# Fitting a nanobody to a bacterial GIY-YIG domain-containing protein

A surface that mixes hydrophobic and charged groups poses a chemical dilemma: a binder gains by shielding the former from water, but pays for burying the latter without partners. The site on this bacterial GIY-YIG domain-containing protein was such a surface, spread across strands, helices and loops.

Target sequence: MTQRNDPQSWYVYILQCSDRSLYTGIAKDLEKRVAQHNSGTGAKYTRGRTPVELVFVEGMRCHGDALRRECQIKRMSLAQKRKIIEAATF

Starting nanobody: EVQLVESGGGLVQPGGSLTLSCAASGSTSSIKAMAWYRQAPGKKRELVAGIYGKDLIVYMDSVKGRFTISRDNAKNSVYLQMNSLRAEDTAVYYCAALARLSGLTYYWGQGTLVTVSS

In silico complex, binder last:
Amino acid sequence: MTQRNDPQSWYVYILQCSDRSLYTGIAKDLEKRVAQHNSGTGAKYTRGRTPVELVFVEGMRCHGDALRRECQIKRMSLAQKRKIIEAATF
Amino acid sequence: EVQLVESGGGLVQPGGSLTLSCAASGSTSSIKAMAWYRQAPGKKRELVAGIYGKDLIVYMDSVKGRFTISRDNAKNSVYLQMNSLRAEDTAVYYCAALARLSGLTYYWGQGTLVTVSS
């Protein structure tokens, strides 16, 4: 099945850090942002917790939607975050 | 657990094409994402393309329009069609699968070498 490309201009993502904690963020260029985290130029939280691994991605139509979704996810418990990750059907 | 076997690497001239394949076996029903990463000599491993959940596909910027990731669920496989290859695409390419077994874990293949050289 071929992927759709076009309506998403922002991504909300979850990283699993080296200590197995979860970090939530948003980005337009997801690969570049993950590379920044792994190089130590990302967020303060992820420094010292590298390598980080991308475990969840959602596409968003705009920056505002991404910010709102990021906020929703950050309010979730660890168990709730794991449930949205596990609910993904591959 | 989950085993991944890559194939399709090789030597190709600039402007050429290759198709990489990755077959998953084992606990494949637990897979939540599959992706291709690459690592060039002296560089950190970087995400090239990935499929997350049902149909969300992400590409690194430098490969957009040139590489296409796809999947065949019947074969538990993902593919990376690489067109318009450039010297900077030279790397070992790794298939990776995110799976939920006793916890969320990435499983990695052994890698397949792609060399783009005139």

All structures and binding effects described here came from computation rather than measurement. In each trial, a script made one or more swaps in the running best. Residues are numbered sequentially along each chain, not by an antibody convention.

## Trial 1: K32R, R100I and L104I

The model suggested that K32R, R100I and L104I together left affinity for the target higher than before. In CDR1, Arg32 kept the lysine's hydrogen bond to the backbone of target Glu86 and added bonding and packing at target Ala88. In CDR3, Ile100 gave up a salt bridge with target Glu86 but still lay against it. Binder Ile104 lost a backbone bond to target Arg20 while extending its packing from target Ile85 to Gln16 and Val55. Broader packing may have outweighed the lost polar contacts, though no swap was isolated. All three were carried forward.

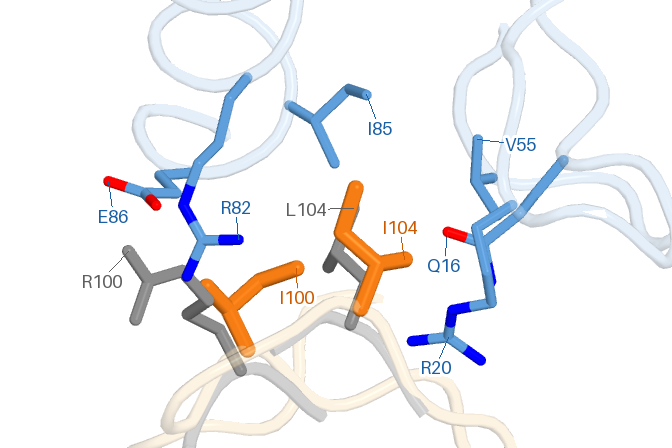
L104I and R100I near target Gln16, Val55, Ile85 and Glu86, with old side chains gray, new ones orange and target residues blue. Only one of the repeated predictions is pictured each time, with dashes for its possible hydrogen bonds; some don't hold up in repeat predictions, and the text doesn't count them.

## Trial 2: R32Y and K54Q

With R32Y and K54Q, the predicted association seemed to deteriorate sharply. The variant could not be placed reliably on the target. Lys54 in CDR2 had bonded to target Thr89 through its backbone, which glutamine could also supply, so the likelier cause was losing binder Arg32 and its bonds to target Glu86 and Ala88.

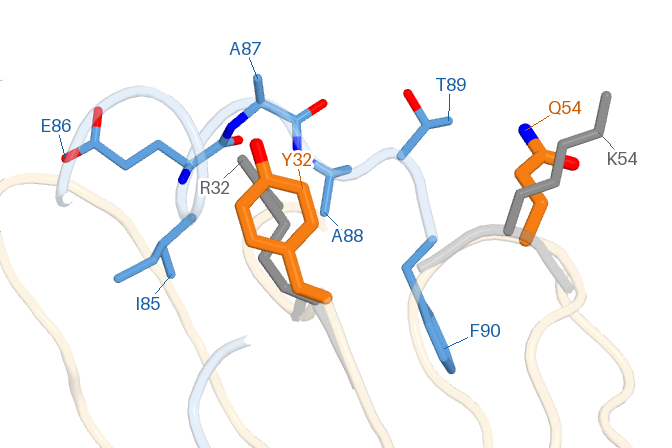
R32Y and K54Q laid onto the earlier pose, beside target Glu86, Ala88 and Thr89.

## Trial 3: Y52T

Variant Y52T was predicted to be strongly affinity-lowering. Tyr52 in CDR2 had rested on the target's strand residues Leu54 and Val57, and with threonine no dependable binding mode emerged. The short side chain probably could not cover this hydrophobic patch as the ring had.

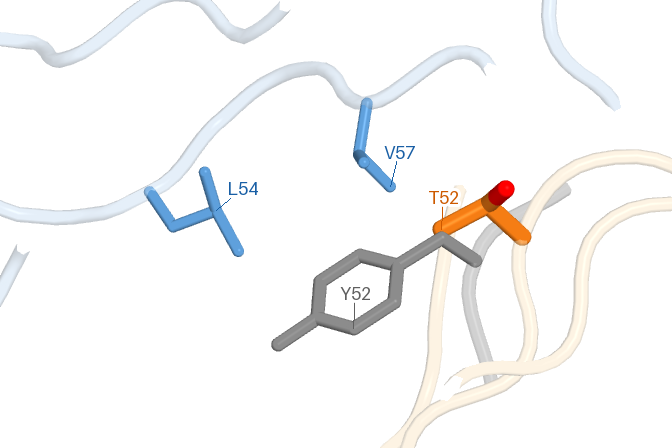
Y52T beside target Leu54 and Val57.

## Trial 4: A33E, G53F and Y106R

For predicted binding, the combination of A33E, G53F and Y106R was highly detrimental. Binder Ala33 and Gly53 had grazed the target's tail around Phe90, while Tyr106 in CDR3 had packed against target Glu53 and Leu54 and bonded to the latter's backbone. No convincing complex remained. Added charge or bulk near the tail could have been responsible, as could losing the tyrosine.

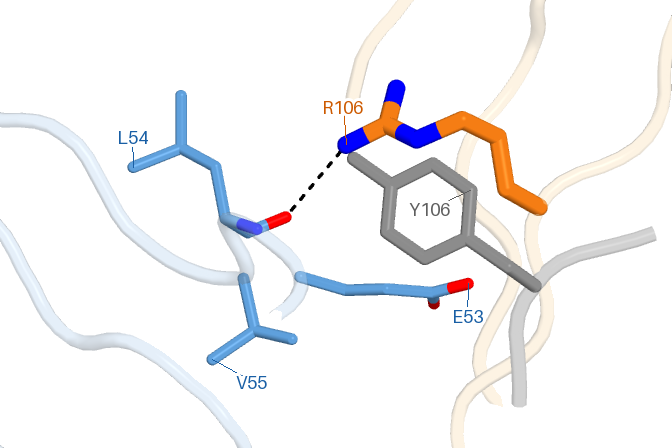
Y106R beside target Glu53, Leu54 and Val55.

## Trial 5: K54R, S102R and I104L

The model suggested that K54R, S102R and I104L left affinity lower than that of the running best. Binder Arg54 preserved the backbone bond to target Thr89. In CDR3, Arg102 lost the serine's backbone bond to target Arg82 and only brushed target Arg20, while Leu104 stopped packing against target Gln16. Isoleucine's branching may have fitted better, but its contribution could not be separated.

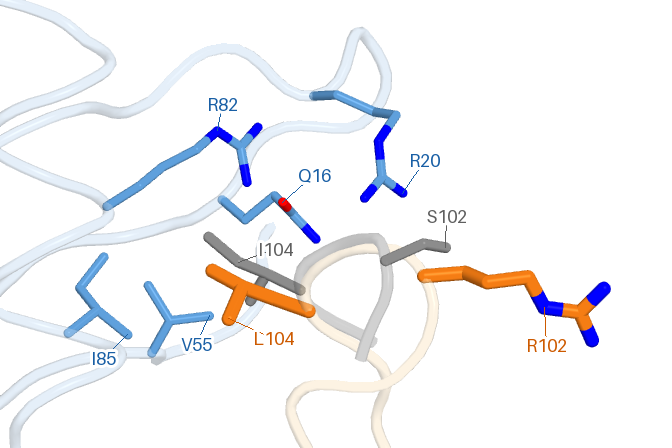
I104L and S102R among target Gln16, Arg20, Val55 and Arg82.

## Trial 6: R32I and Y52G

With R32I and Y52G, the modelled association seemed to deteriorate greatly. The nanobody shifted to a different pose: its Ile32 met target Leu54 instead of Glu86 and Ala88, and its Gly52 left target Leu54 and Val57 to skim Phe90. Removing both a hydrogen-bond donor and an aromatic ring plausibly left too little to hold the original orientation.

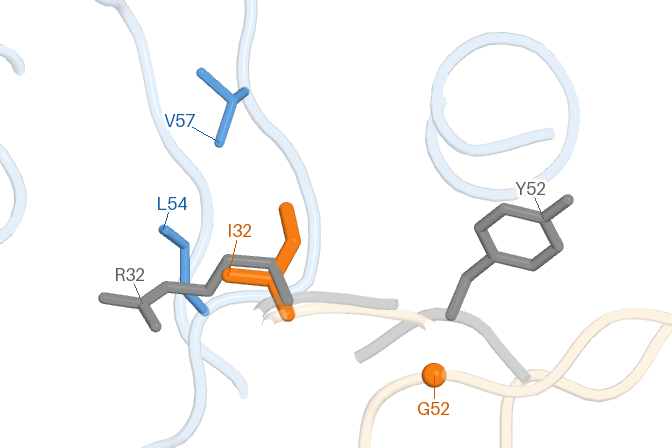
R32I and Y52G near target Leu54 and Val57, with the old binder laid onto the new pose.

## Trial 7: R32A, L98P and G103L

The variant carrying R32A, L98P and G103L was computed to be affinity-lowering. Binder Ala32 lost the arginine's hydrogen bonds and made only glancing contact with target Ile85 and Phe90. In CDR3, Pro98 still lay on target Val55, and Leu103 gained packing against target Arg20. Nearby, binder Tyr106 exchanged packing on target Leu54 for Val55. The new contacts apparently failed to repay the losses.

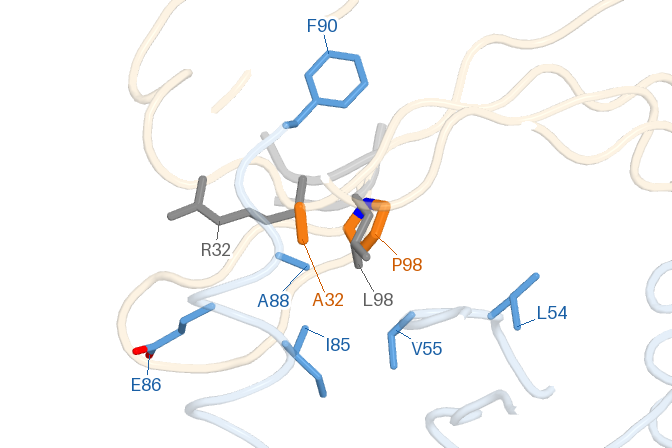
R32A and L98P near target Val55, Ile85, Glu86 and Ala88.

## Trial 8: I104S

For binding to the target, I104S was predicted to be detrimental. Binder Ser104 retained the backbone hydrogen bond to target Gln16 but lost the packing against target Gln16, Val55 and Ile85. Because the bond survived, this single swap pointed to a separate contribution from the hydrophobic side chain.

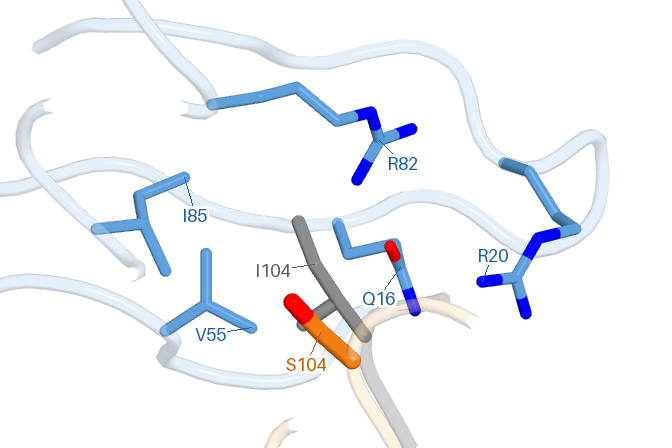
I104S beside target Gln16, Val55 and Ile85.

## Trial 9: R32M and L98I

The model suggested that R32M and L98I left affinity far lower than before. It found no trustworthy pose. Methionine is long and flexible but cannot donate arginine's hydrogen bonds to the target backbone, and isoleucine's earlier branch may have disturbed the fit against target Val55. Either swap could have been responsible.

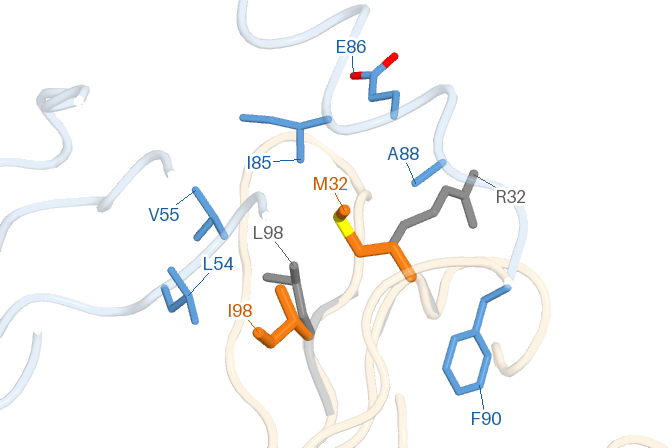
R32M and L98I superimposed on the earlier pose, near target Val55, Glu86 and Ala88.

## Trial 10: S102E

With S102E, the predicted association seemed to hold. Binder Ser102 had made a backbone hydrogen bond to target Arg82, whereas the glutamate found no lasting partner. That bond therefore appeared dispensable. The swap brought no clear gain and was not retained.

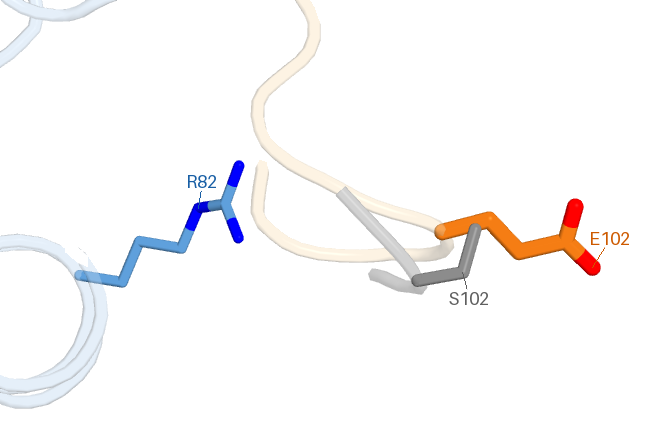
S102E beside target Arg82.

## Trial 11: Y52F

Variant Y52F was predicted to be affinity-enhancing. Binder Phe52 covered target Leu54 and Val57 as tyrosine had, and a contact between binder Leu47 and target Glu31, gained in trial 1, disappeared. The contacts alone did not explain the improvement. Read alongside Y52T, it suggested that the ring mattered while the hydroxyl was costly to remove from water. Y52F joined the running best.

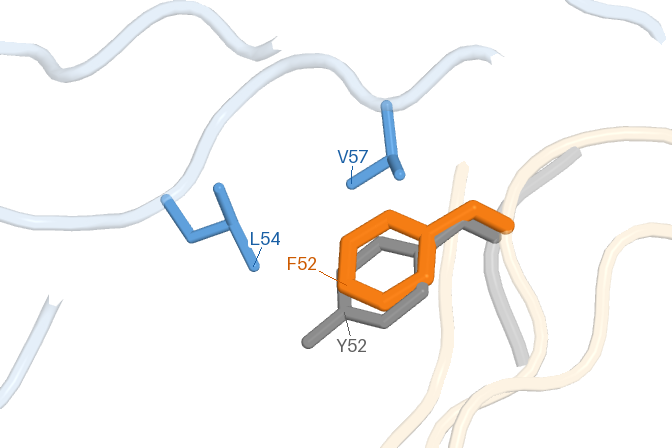
Y52F beside target Leu54 and Val57.

## Trial 12: I31A and I51L

For modelled binding, I31A with I51L was severely detrimental. Both isoleucines, in CDR1 and CDR2 respectively, had pressed against target Phe90. Binder Ala31 kept contact with a smaller side chain, but Leu51 scarcely reached the ring. Enclosing this aromatic residue seemed to depend on side-chain volume, shape or both.

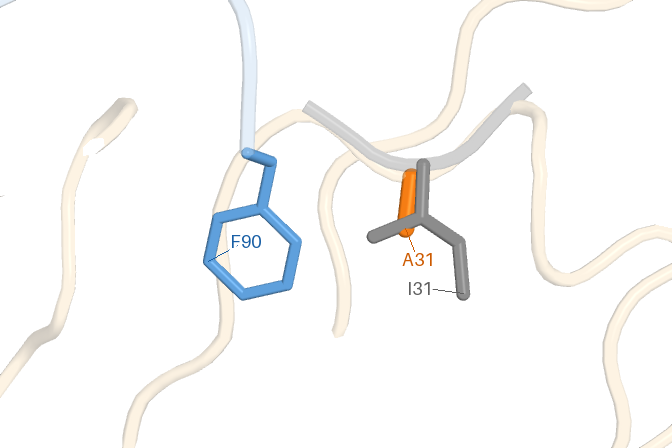
I31A beside target Phe90.

## Trial 13: A33V and V58Y

The model suggested that A33V and V58Y left affinity higher than before. In CDR2, Tyr58 preserved the valine's packing against target Tyr11 and Leu30, and also reached target Glu31, packing against it and bonding to its backbone. Framework Glu46 gained contact with the same glutamate, although binder Arg32 lost its bond to target Ala88. In CDR1, Val33 only grazed target Phe90, as alanine had. Tyrosine's reach and polar tip offered the likelier explanation, but neither swap was tested alone. Both were carried forward.

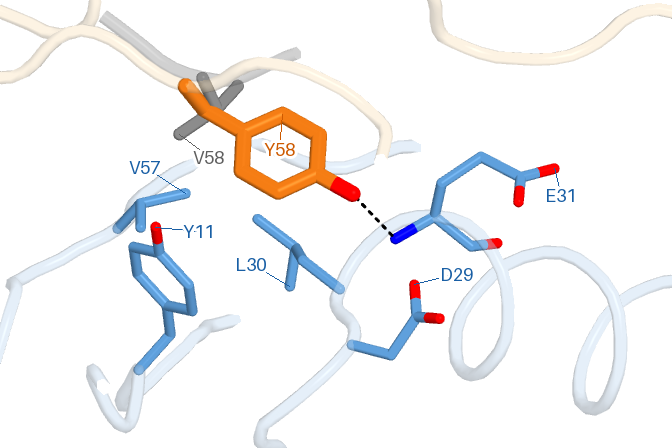
V58Y among target Tyr11, Leu30 and Glu31.

## Trial 14: T105I and Y106L

With T105I and Y106L, the computed association seemed to deteriorate drastically. No reliable placement was found. Binder Thr105 had lacked a steady target partner, so suspicion fell on Tyr106. Leucine, although hydrophobic, offered neither a flat ring to lay against target Glu53 and Leu54 nor a hydroxyl for the backbone there.

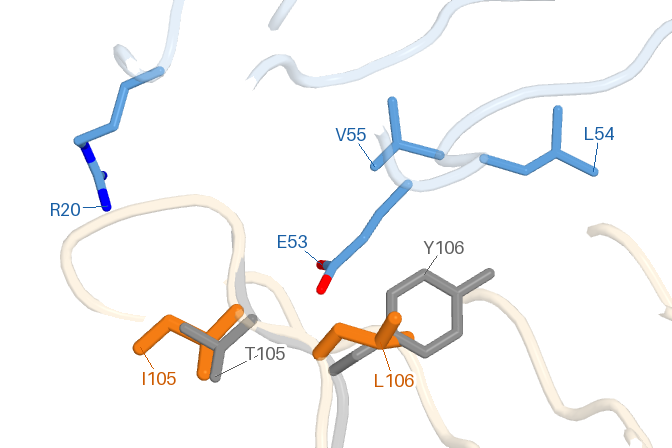
Y106L and T105I near target Arg20, Glu53 and Leu54.

## Trial 15: R32K, F52Y and D55S

The variant carrying R32K, F52Y and D55S was predicted to be strongly affinity-lowering. Binder Lys32 bonded to the backbone of target Glu86 and Ala88 but lacked the arginine's packing on target Thr89, and binder Glu46 lost its packing on target Glu31. Binder Tyr52 kept its hydrophobic partners, and CDR2 position 55 had no steady contact before or after. Reversing Y52F presumably contributed, but these modest changes did not explain so large a decline.

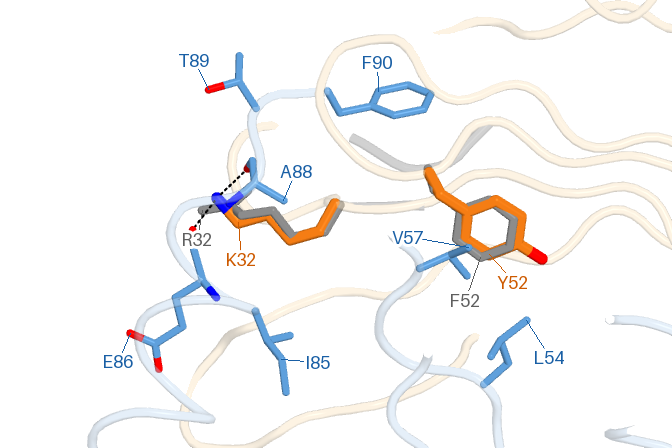
R32K and F52Y near target Leu54, Val57, Glu86 and Thr89.

## Trial 16: I31V and Y106E

For predicted binding, I31V with Y106E was highly detrimental. The complex could not be modelled with confidence. Binder Val31 offered less bulk to target Phe90, while Glu106 would have replaced a ring with a negative charge beside target Glu53. The latter seemed the harsher change, although it was not isolated.

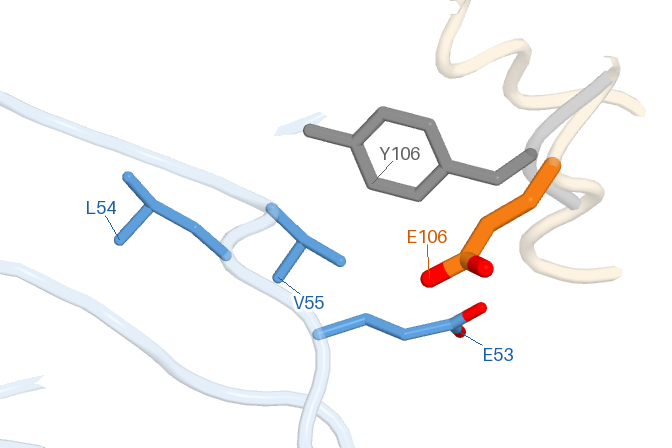
Y106E laid onto the earlier pose, beside target Glu53, Leu54 and Val55.

## Trial 17: R32F, F52W and L56Y

The model suggested that R32F, F52W and L56Y left affinity far below that of the running best. No credible pose emerged. Binder Phe32 could not reproduce the arginine's bond to target Glu86. In CDR2, Phe52 and Leu56 had both leaned on target Val57, and enlarging them together may have crowded that surface.

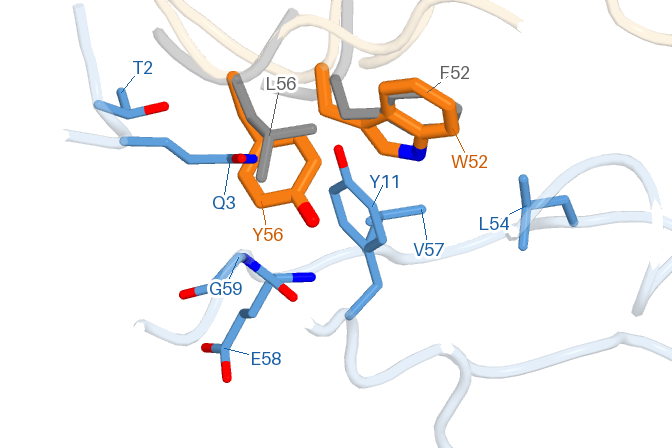
L56Y and F52W superimposed on the earlier pose, near target Leu54, Val57 and Glu58.

## Trial 18: L56I

With L56I, the modelled association seemed to hold. Binder Ile56 stayed against target Val57 but lost the leucine's contact with target Glu58, while binder Tyr58 gained a hydrogen bond to target Asp29. These changes may have offset each other, and the running best kept its leucine.

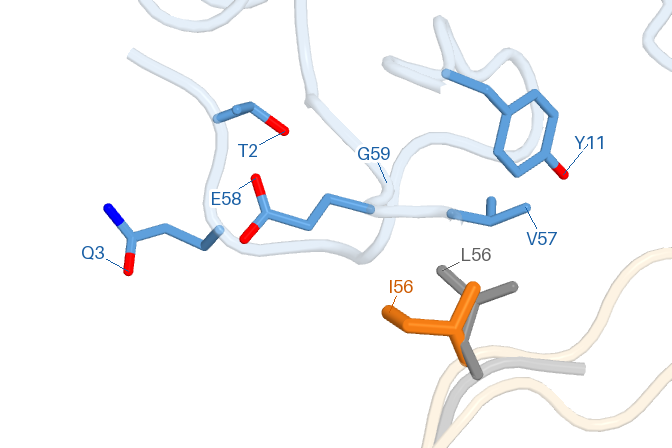
L56I beside target Tyr11, Val57 and Glu58.

## Trial 19: D55E, Y58F and I104Q

The variant carrying D55E, Y58F and I104Q was computed to be strongly affinity-lowering. Its position on the target was uncertain. Binder Asp55 had made no lasting contact, but Phe58 lacked the hydroxyl that had bonded to target Glu31, and binder Gln104 would have brought a polar amide toward target Val55. The latter echoed I104S, though the loss could not be assigned to one swap.

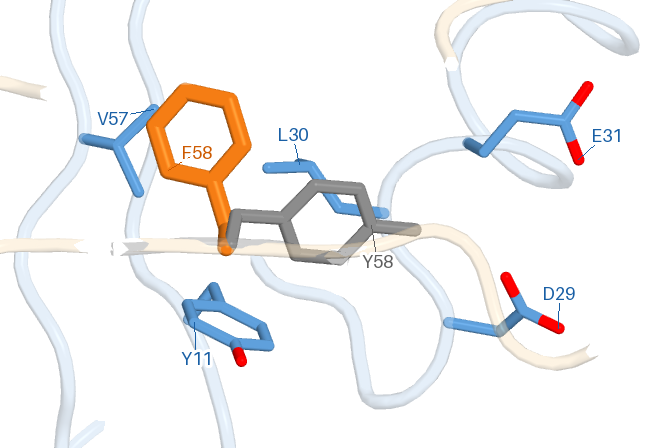
Y58F laid onto the earlier pose, near target Tyr11, Leu30 and Glu31.

## What the target wants from a binder

The best design overall came from trial 13 and carried K32R, A33V, Y52F, V58Y, R100I and L104I. It was predicted to bind far better than the starting nanobody, with a confidently modelled interface.

Final sequence: EVQLVESGGGLVQPGGSLTLSCAASGSTSSIRVMAWYRQAPGKKRELVAGIFGKDLIYYMDSVKGRFTISRDNAKNSVYLQMNSLRAEDTAVYYCAALAILSGITYYWGQGTLVTVSS

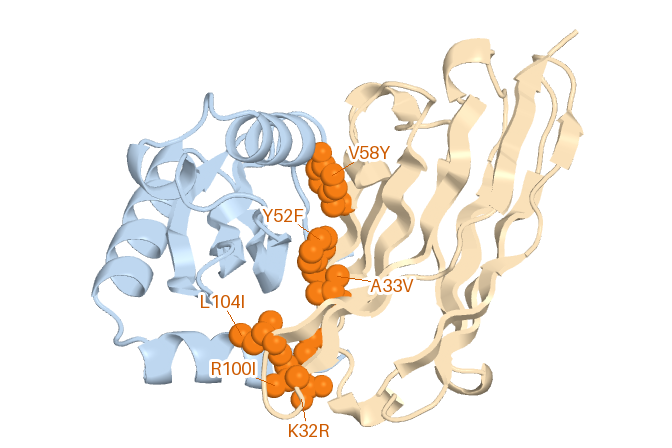
The whole final complex, with the target pale blue, the binder pale orange and side chains that differ from the start shown as orange spheres.

The predictions favored well-fitted hydrophobic side chains over the target's strands. Single swaps gave the clearest evidence, supporting phenylalanine at binder position 52, against target Leu54 and Val57, and isoleucine over serine at binder position 104, against target Gln16 and Val55. Binder Leu56 and Leu98 extended this cover, while binder Ile31, Met34, Ile51 and Arg71 gathered around target Phe90.

Around these patches, the predictions favored side chains that could both pack and donate a hydrogen bond to the target backbone: binder Arg32 at target Glu86, binder Tyr58 at target Glu31, and binder Tyr106 at target Leu54. These preferences were less certain because they rested on combined swaps. Other polar contacts appeared expendable, including the salt bridge from binder Arg100 and the backbone bond from binder Ser102.

The predictions disfavored small residues at binder position 52 and polar ones at 104. They also disfavored every combination that replaced the binder's Arg32 or Tyr106, or trimmed its Ile31 beside target Phe90.